A binder at this site on 7,8-dihydroneopterin aldolase had to reconcile nonpolar packing with charge and hydrogen bonding, because the surface mixed hydrophobic side chains, arginines and exposed backbone across several helices and loops. The binder was a nanobody, and each variant was built on, and compared with, the best design so far. Nothing here rests on binding measurements: every structure and every effect was predicted.

Target sequence: MVSIELQNLQLHAYHGLYDGEKKTGSPYEVNVKVSYDEGNAQFDDIRNTINYVEVFEIVKRCMAVPTPLLEKVAEGIIRRIKHQYPFSKEVIISIYKLEPPIENIQGKIGISMKKEWER

Starting nanobody, numbered sequentially rather than by an antibody scheme: QVQLVESGGGMVQPGGSLRLSCAASGFTFKNHNMHWVRRAPGKGPEWVSTILGINGKTYYADSVKGRFTISRDNAKNTLYLQMNSLKPEDTALYYCAKLNLENIEDPDGPLYWGQGTQVTVSS

Predicted starting complex, target first:
């Protein structure tokens, strides 16, 4: 089992139900882990089976579409990762608002989603 | 505009062979992972095989491993699926597909795919 991890991806996005969030946007943190069974992989193979540049592009494009619920964004990212790498066994994603719209809060708030497949 | 056109389906007896083709246009074919997906009667889509754009590595569903071979010809923008030792359970509408990143809002979901080509395996 091999995992590709993209941690602390900071992106500006326009999600949420609040009109201010949709108009000006805010900073988000996205974390992604994609796991697959490598089988008889060779160390001399210089190319990764799962291209982390393409995983980042999937995240970036999905985050660029203003969406009211972060759960829908996360689901869309997971679906696209699975469709691009159907042999994936597990995808974990978390999406956090870095400037949550809560007075006097220090920290981040968001969602975490995990999908697993037998194949 | 992305277009994918599958062909090469037909009727064969169990144990027979078919070669499917998918003509691709409207994108840089060689850079993209390409997939075969099938839809059996009364069932949802089932992933069959994938070939990576970056290095040409191939992956197969367990149900077809050892019998099917995915390949591509980047000069002709064509994807292939060689199907050997066909079984009645391989009967399905076969689609080639690629990830849809150009239109995230597309209600048809995260894949572009064609109209499909029918494969029927029966005595």
């Amino acid at each position: 089992m091999v995992s590709i991890e993209l941690q602390n991806l900071q992106l500006h996005a326009y999600h949420g139900l609040y009109d201010g969030e949709k108009k000006t946007g805010s900073p988000y943190e996205v974390n992604v882990k994609v796991s697959y069974d490598e089988g008889n992989a060779q160390f001399d193979d210089i190319r990764n089976t799962i291209n982390y540049v393409e995983v980042f592009e999937i995240v970036k494009r999905c985050m660029a579409v203003p969406t009211p619920l972060l759960e829908k964004v996360a689901e869309g990212i997971i679906r696209r990762i699975k469709h691009q790498y159907p042999f994936s066994k597990e995808v974990i994603i978390s999406i956090y608002k870095l400037e949550p719209p809560i007075e006097n809060i220090q920290g981040k708030i968001g969602i975490s989603m995990k999908k697993e497949w037998e194949r | 505009q992305v277009q994918l056109v599958e062909s090469g389906g037909g009727m064969v007896q169990p144990g027979g062979s078919l070669r499917l083709s998918c003509a691709a246009s409207g994108f840089t074919f060689k850079n993209h992972n390409m997939h075969w997906v099938r839809r059996a009667p009364g069932k949802g889509p089932e992933w069959v095989s994938t070939i990576l754009g970056i290095n040409g590595k191939t992956y197969y569903a367990d149900s077809v491993k050892g019998r099917f071979t995915i390949s591509r010809d980047n000069a002709k923008n064509t994807l292939y699926l060689q199907m050997n030792s066909l079984k009645p359970e391989d009967t399905a509408l076969y689609y080639c597909a690629k990830l849809n990143l150009e239109n995230i809002e597309d209600p048809d979901g995260p894949l572009y795919w064609g109209q499909g080509t029918q494969v029927t395996v029966s005595s």

At the outset, Asn33 and His35 in CDR1 hydrogen-bonded to the backbone of target Gln84 and His83, respectively. Framework Trp47 and CDR2 together covered target Thr49, Pro86 and Phe87. CDR3 lay across the helices bearing target Ile58, Arg61, Arg79 and Arg80.

H35L was predicted to impair binding. Besides its hydrogen bond to the target backbone, binder His35 had rested against target Gln84 and Pro86, whereas the leucine variant could not be placed with confidence. A leucine side chain cannot form hydrogen bonds, which may account for the loss.

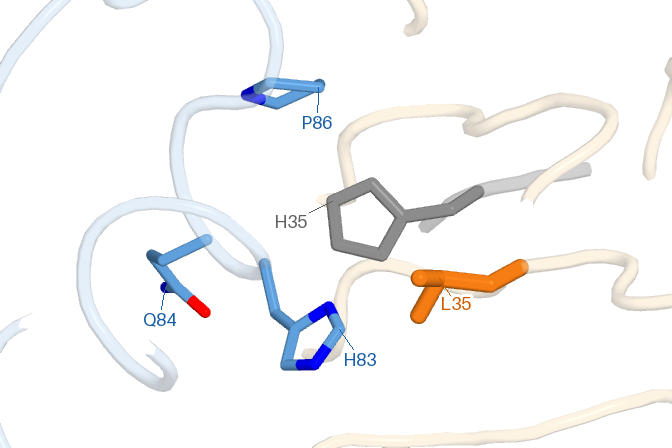
H35L beside target His83, Gln84 and Pro86, with the old side chain in gray, the new one in orange and target residues in blue. Only one of the repeated predictions is pictured each time, with dashes for its possible hydrogen bonds; the text counts only contacts that most of the models share.

With K57R and E105G together, predicted affinity rose. In CDR2, Lys57 had only grazed target Asp45 and Thr49, while arginine hydrogen-bonded to Thr49. In CDR3, glycine gave up the contact of Glu105 with target Val65. Either the new bond or the freer loop could have helped, and both changes were carried forward.

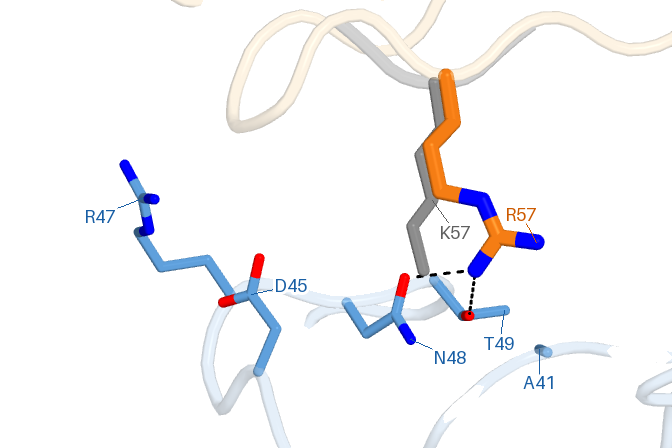
K57R with target Ala41, Asp45, Arg47, Asn48 and Thr49.

L99F left predicted binding about the same. Phenylalanine preserved this CDR3 leucine's contacts with target Ile58, Arg80 and Gln84 and added His83. Among other shifts, binder Glu102 gained a salt bridge to target Arg61, but both CDR1 hydrogen bonds to the target backbone disappeared. The gains and losses perhaps cancelled, and leucine stayed.

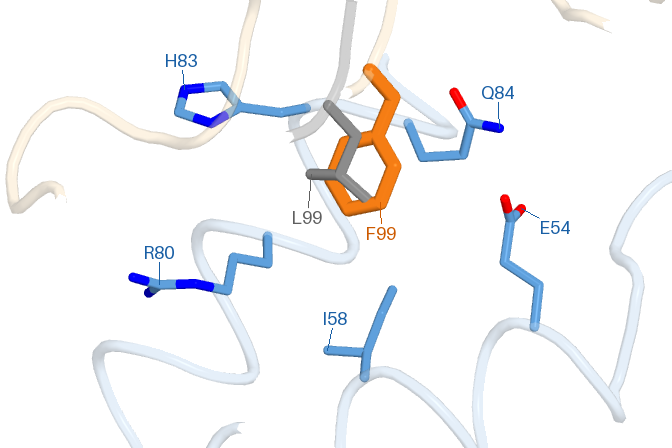
L99F among target Glu54, Ile58, Arg80, His83 and Gln84.

H35Y was computed to be strongly unfavorable. No reliable binding geometry emerged once histidine had left its place by target His83, Gln84 and Pro86. Tyrosine is aromatic and can hydrogen-bond, but its hydroxyl lies farther out than the imidazole nitrogens. Taken with H35L, this suggested that both size and placement of the polar group mattered.

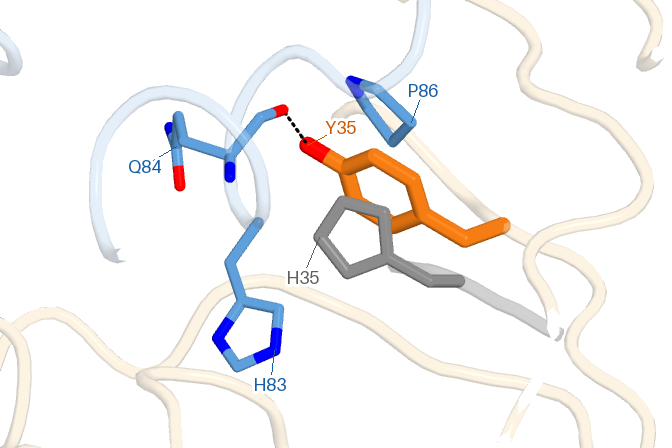
H35Y next to target His83, Gln84 and Pro86.

The CDR2 pair T50M and R57Q was expected to hurt binding badly. Binder Thr50 had touched target Pro86, and binder Arg57 had hydrogen-bonded to target Thr49. The variant gave no trustworthy complex. Methionine may have crowded the proline, or the shorter glutamine may have missed the threonine, but the effects could not be separated.

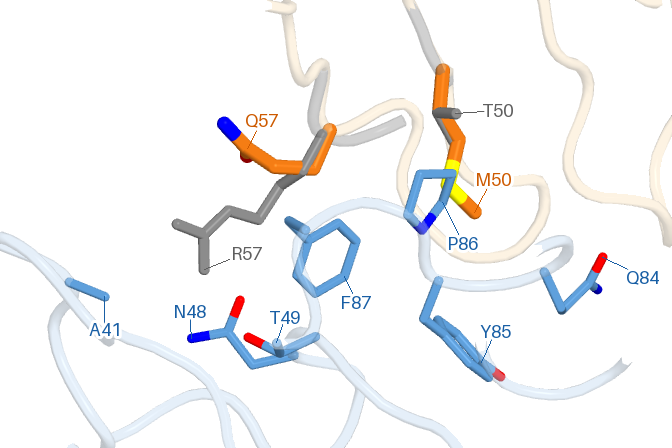
R57Q and T50M laid onto the earlier design's pose, with target residues including Thr49, Pro86 and Phe87.

N33S made predicted affinity fall sharply. Binder Asn33 had both leaned on target Gln84 and hydrogen-bonded to its backbone, and with serine the nanobody's position became uncertain. Serine is also polar but shorter, so it plausibly could not span the same gap.

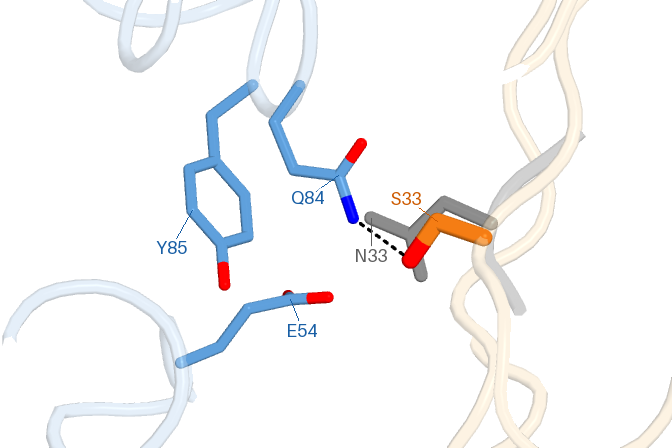
N33S near target Glu54, Gln84 and Tyr85.

N103H with L111A, both in CDR3, was predicted to impair binding severely. Binder Asn103 had only brushed target Arg80, while binder Leu111 had lain against target His83. No dependable arrangement was found for the variant. Alanine would offer the target histidine less surface, although the change at 103 could equally have been responsible.

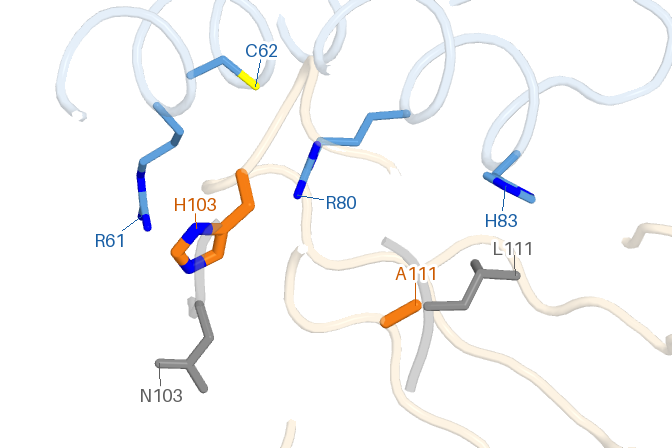
L111A and N103H superposed on the earlier design's pose, with target Arg61, Cys62, Arg80 and His83.

N103I by itself was computed to be highly unfavorable. The complex could no longer be modelled confidently, which the asparagine's faint contact with target Arg80 did not explain. Asparagine adopts backbone conformations that branched isoleucine resists, so it may have been supporting the shape of CDR3.

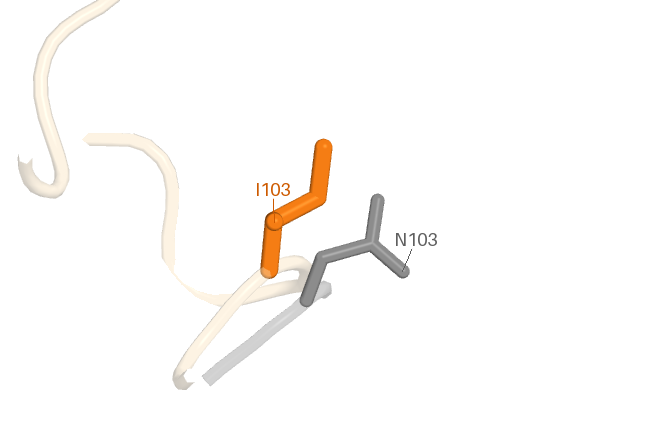
N103I, with no target residue near enough to be drawn.

With I104L, predicted affinity fell steeply. Ile104 in CDR3 had nestled among target Arg61, Cys62, Val65 and Arg80, with its backbone hydrogen-bonded to Arg80. Leucine yielded no convincing bound structure. Since the two are isomers of similar hydrophobicity, the position of the branch probably mattered.

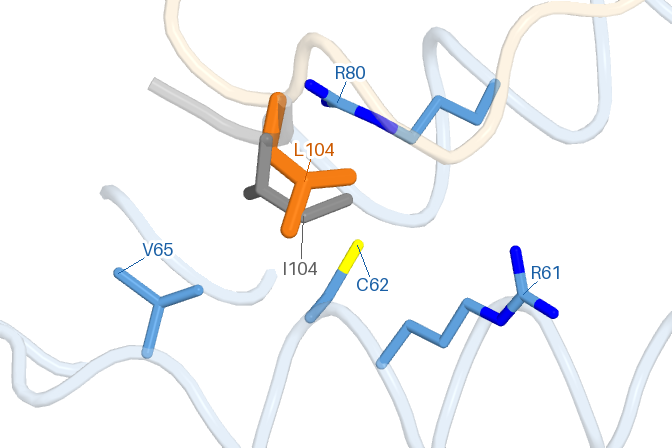
I104L among target Arg61, Cys62, Val65 and Arg80.

L101V plus P110H was expected to hurt greatly. In CDR3, Leu101 had covered target Ile58 and Arg61 and made a backbone hydrogen bond to the latter, while Pro110 had sat against target Arg79, Arg80 and His83. The variant's binding mode was unresolved. Shorter reach at 101 or a poorly fitting ring at 110 could each have been the cause.

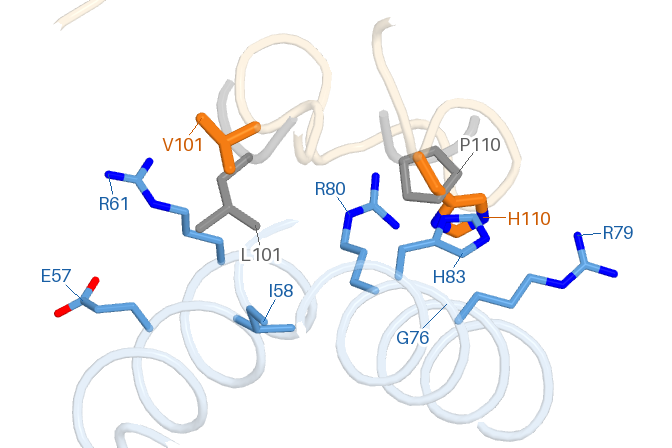
P110H and L101V with target residues including Ile58, Arg61, Arg79, Arg80 and His83.

Combining R57W and L99S brought a large fall in predicted affinity. Binder Arg57 had supplied a hydrogen bond to target Thr49, and binder Leu99 had filled space between target Ile58, Arg80 and Gln84. No credible pose remained. Serine may have left a cavity and tryptophan may have been an awkward substitute for arginine, but neither was tested alone.

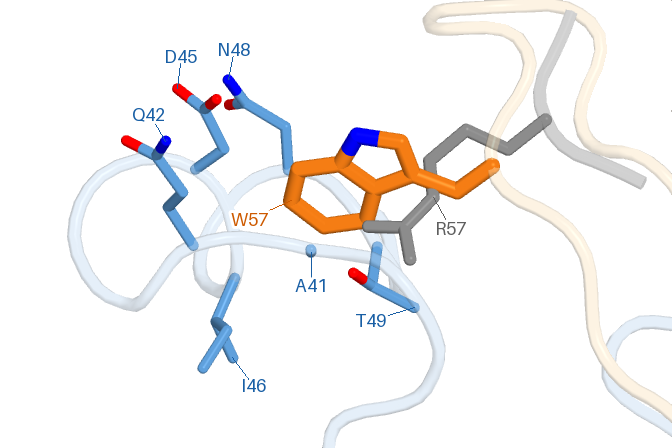
R57W with target residues including Ala41, Asp45, Asn48 and Thr49.

I104V was predicted to impair binding. Valine retained the backbone hydrogen bond to target Arg80 and still touched Arg61 and Val65, but no longer packed against Cys62 or Arg80. Binder Arg57 also lost its bond to target Thr49, and binder Pro110 its contact with target Arg79. The penalty was milder than for leucine, suggesting that beta branching preserved part of the fit and isoleucine's extra carbon completed it.

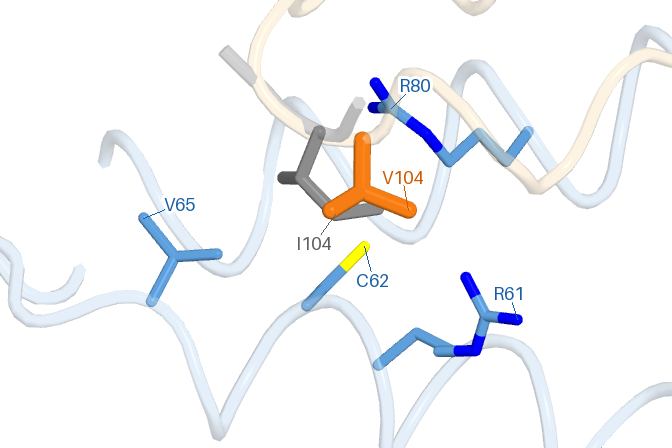
I104V beside target Arg61, Cys62, Val65 and Arg80.

P110D was predicted to improve binding. Aspartate maintained proline's packing against target Arg79, Arg80 and His83, and added salt bridges to both arginines and a hydrogen bond to the histidine. Binder Glu102 also paired with target Arg61. A compact carboxylate probably suited this positive patch, whose charge proline could not balance. The change was carried forward.

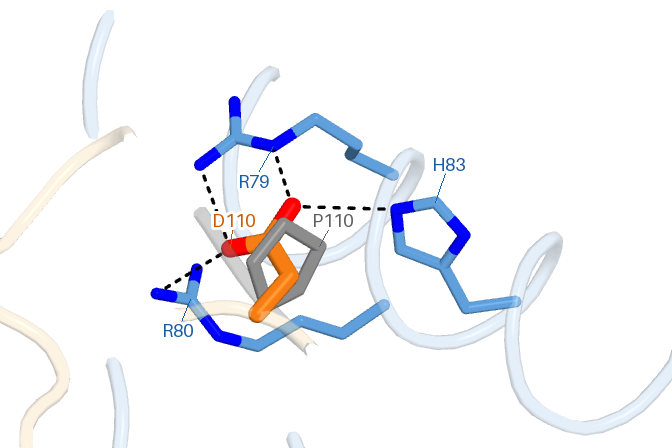
P110D with target Arg79, Arg80 and His83.

T50W together with N100W was computed to be very unfavorable. Binder Thr50 had abutted target Pro86, whereas Asn100 in CDR3 had scarcely reached target Arg80. With the two tryptophans, the nanobody had no well-defined placement. Crowding seemed likely, though this pair alone could not show where.

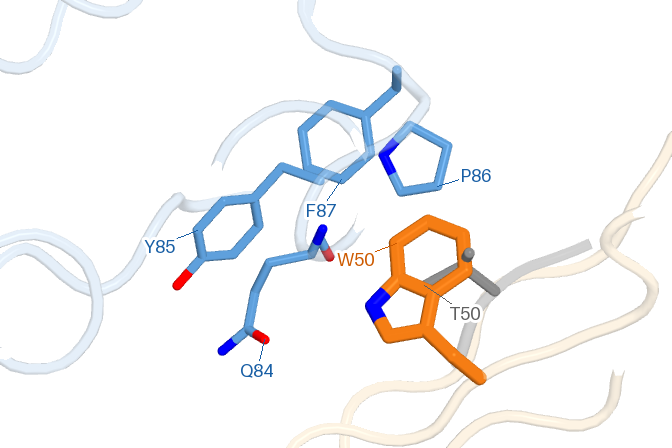
T50W near target Gln84, Tyr85, Pro86 and Phe87.

Y59M and I104Y together were expected to hurt. In CDR2, methionine touched target Phe87 as Tyr59 had. Tyrosine at 104 still met target Arg61 and Val65, but lost isoleucine's packing against Cys62 and Arg80 and its backbone bond to Arg80. The backbone of binder Asn103 bonded to that arginine instead, and binder Asp110 stopped packing against it. The large ring may have displaced CDR3, although a cost from methionine could not be excluded.

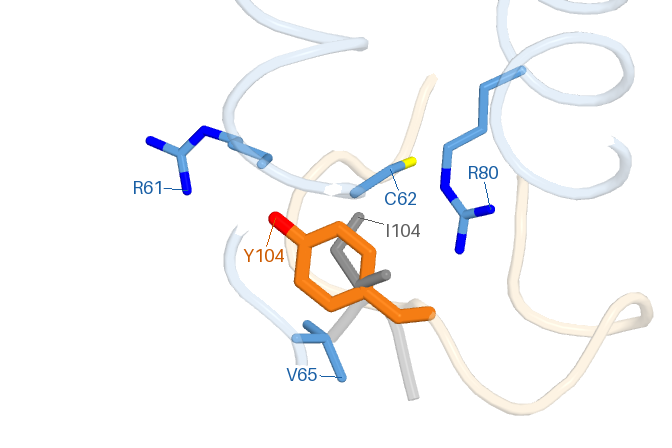
I104Y among target Arg61, Cys62, Val65 and Arg80.

T50W alone lowered predicted affinity drastically. Where threonine had fitted against target Pro86, tryptophan left the complex without a reliable structure. The change was therefore damaging even without N100W. Every variant that enlarged binder position 50 fared poorly, consistent with little spare room there.

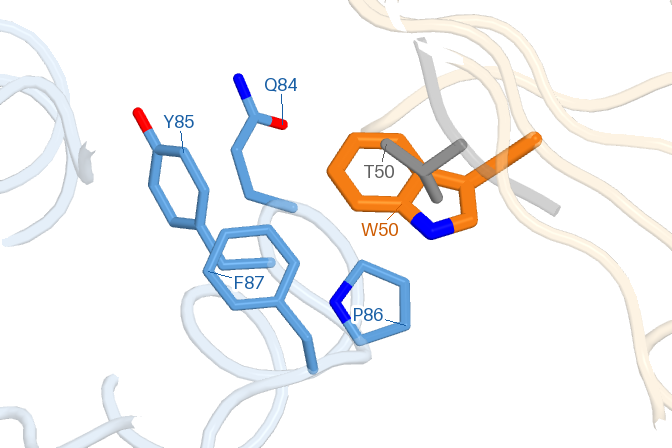
T50W with target Gln84, Tyr85, Pro86 and Phe87.

I54N and Y59F, both in CDR2, were computed to be favorable together. Binder position 54 only skimmed target Asn48 and Asn51, before and after. Tyr59, which by then lacked its original hydrogen bond to target Thr49, packed only against target Phe87, while phenylalanine contacted both. Framework Asp62 also gained packing against target Arg119. Dropping the hydroxyl may have let the ring settle closer, and asparagine may have suited a peripheral position better than isoleucine. The credit could not be divided, and both changes were kept.

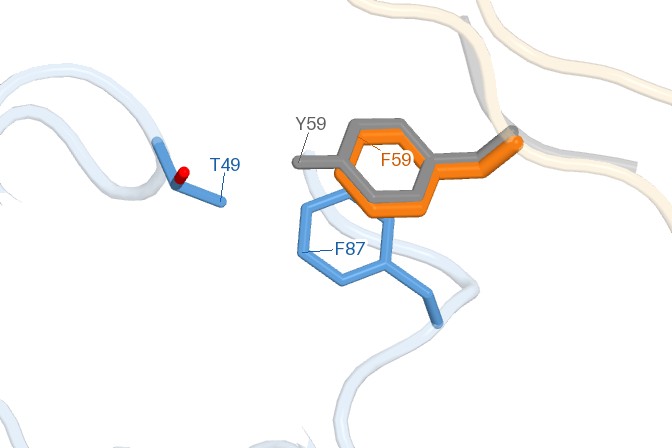
Y59F beside target Thr49 and Phe87.

L52N with D110R was predicted to impair binding heavily. Leu52 in CDR2 had spanned target Thr49, Tyr85 and Phe87. Asparagine stayed against Thr49 and hydrogen-bonded to its backbone, but lost both aromatic neighbors. Arginine at 110 retained the packing yet put positive charge beside target Arg79 and Arg80 in place of the salt bridges. Binder Asp62 also parted from target Arg119. Repulsion and lost nonpolar contact probably both contributed, in unknown shares.

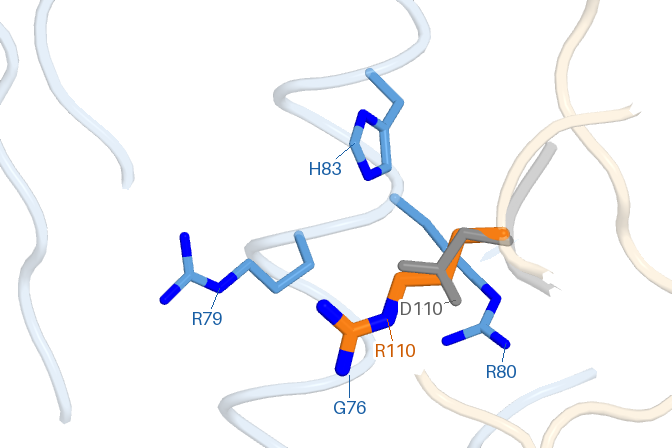
D110R with target Gly76, Arg79, Arg80 and His83.

The best design overall carried I54N, K57R, Y59F, E105G and P110D. Its predicted binding was far better than that of the starting nanobody, although confidence in the modelled interface was only moderate.

Final sequence: QVQLVESGGGMVQPGGSLRLSCAASGFTFKNHNMHWVRRAPGKGPEWVSTILGNNGRTFYADSVKGRFTISRDNAKNTLYLQMNSLKPEDTALYYCAKLNLENIGDPDGDLYWGQGTQVTVSS

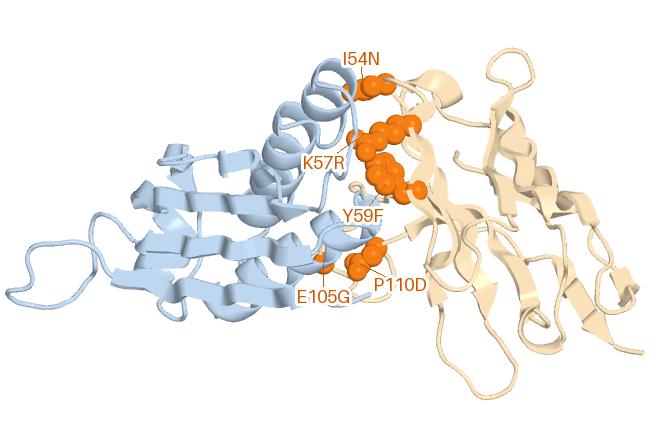
The whole final complex, with the target in pale blue, the binder in pale orange and side chains that differ from the start as orange spheres.

For this target, the predictions favored acidic side chains facing the arginines. The clearest case was binder Asp110 against target Arg79, Arg80 and His83, the only gain traced to a single change. Binder Glu102 and Asp62 formed further salt bridges with target Arg61 and Arg119, though neither was varied.

They also favored closely fitted nonpolar groups. Binder position 104 preferred isoleucine even to leucine or valine, while position 99 accepted leucine or phenylalanine. Evidence from paired changes, and so less certain, supported leucines at binder positions 52, 101 and 111, phenylalanine at 59 against target Phe87, and arginine at 57 reaching target Thr49.

Among the binder's polar residues, the predictions favored keeping Asn33 and His35 on the backbone of target Gln84 and His83, a small Thr50 beside target Pro86, and Asn103 despite its slight contact. They argued against bulk at 50, reshaping the side chain at 104, and replacing the CDR1 hydrogen-bonding residues, and more tentatively against positive charge at 110 and small polar residues at 52 or 99.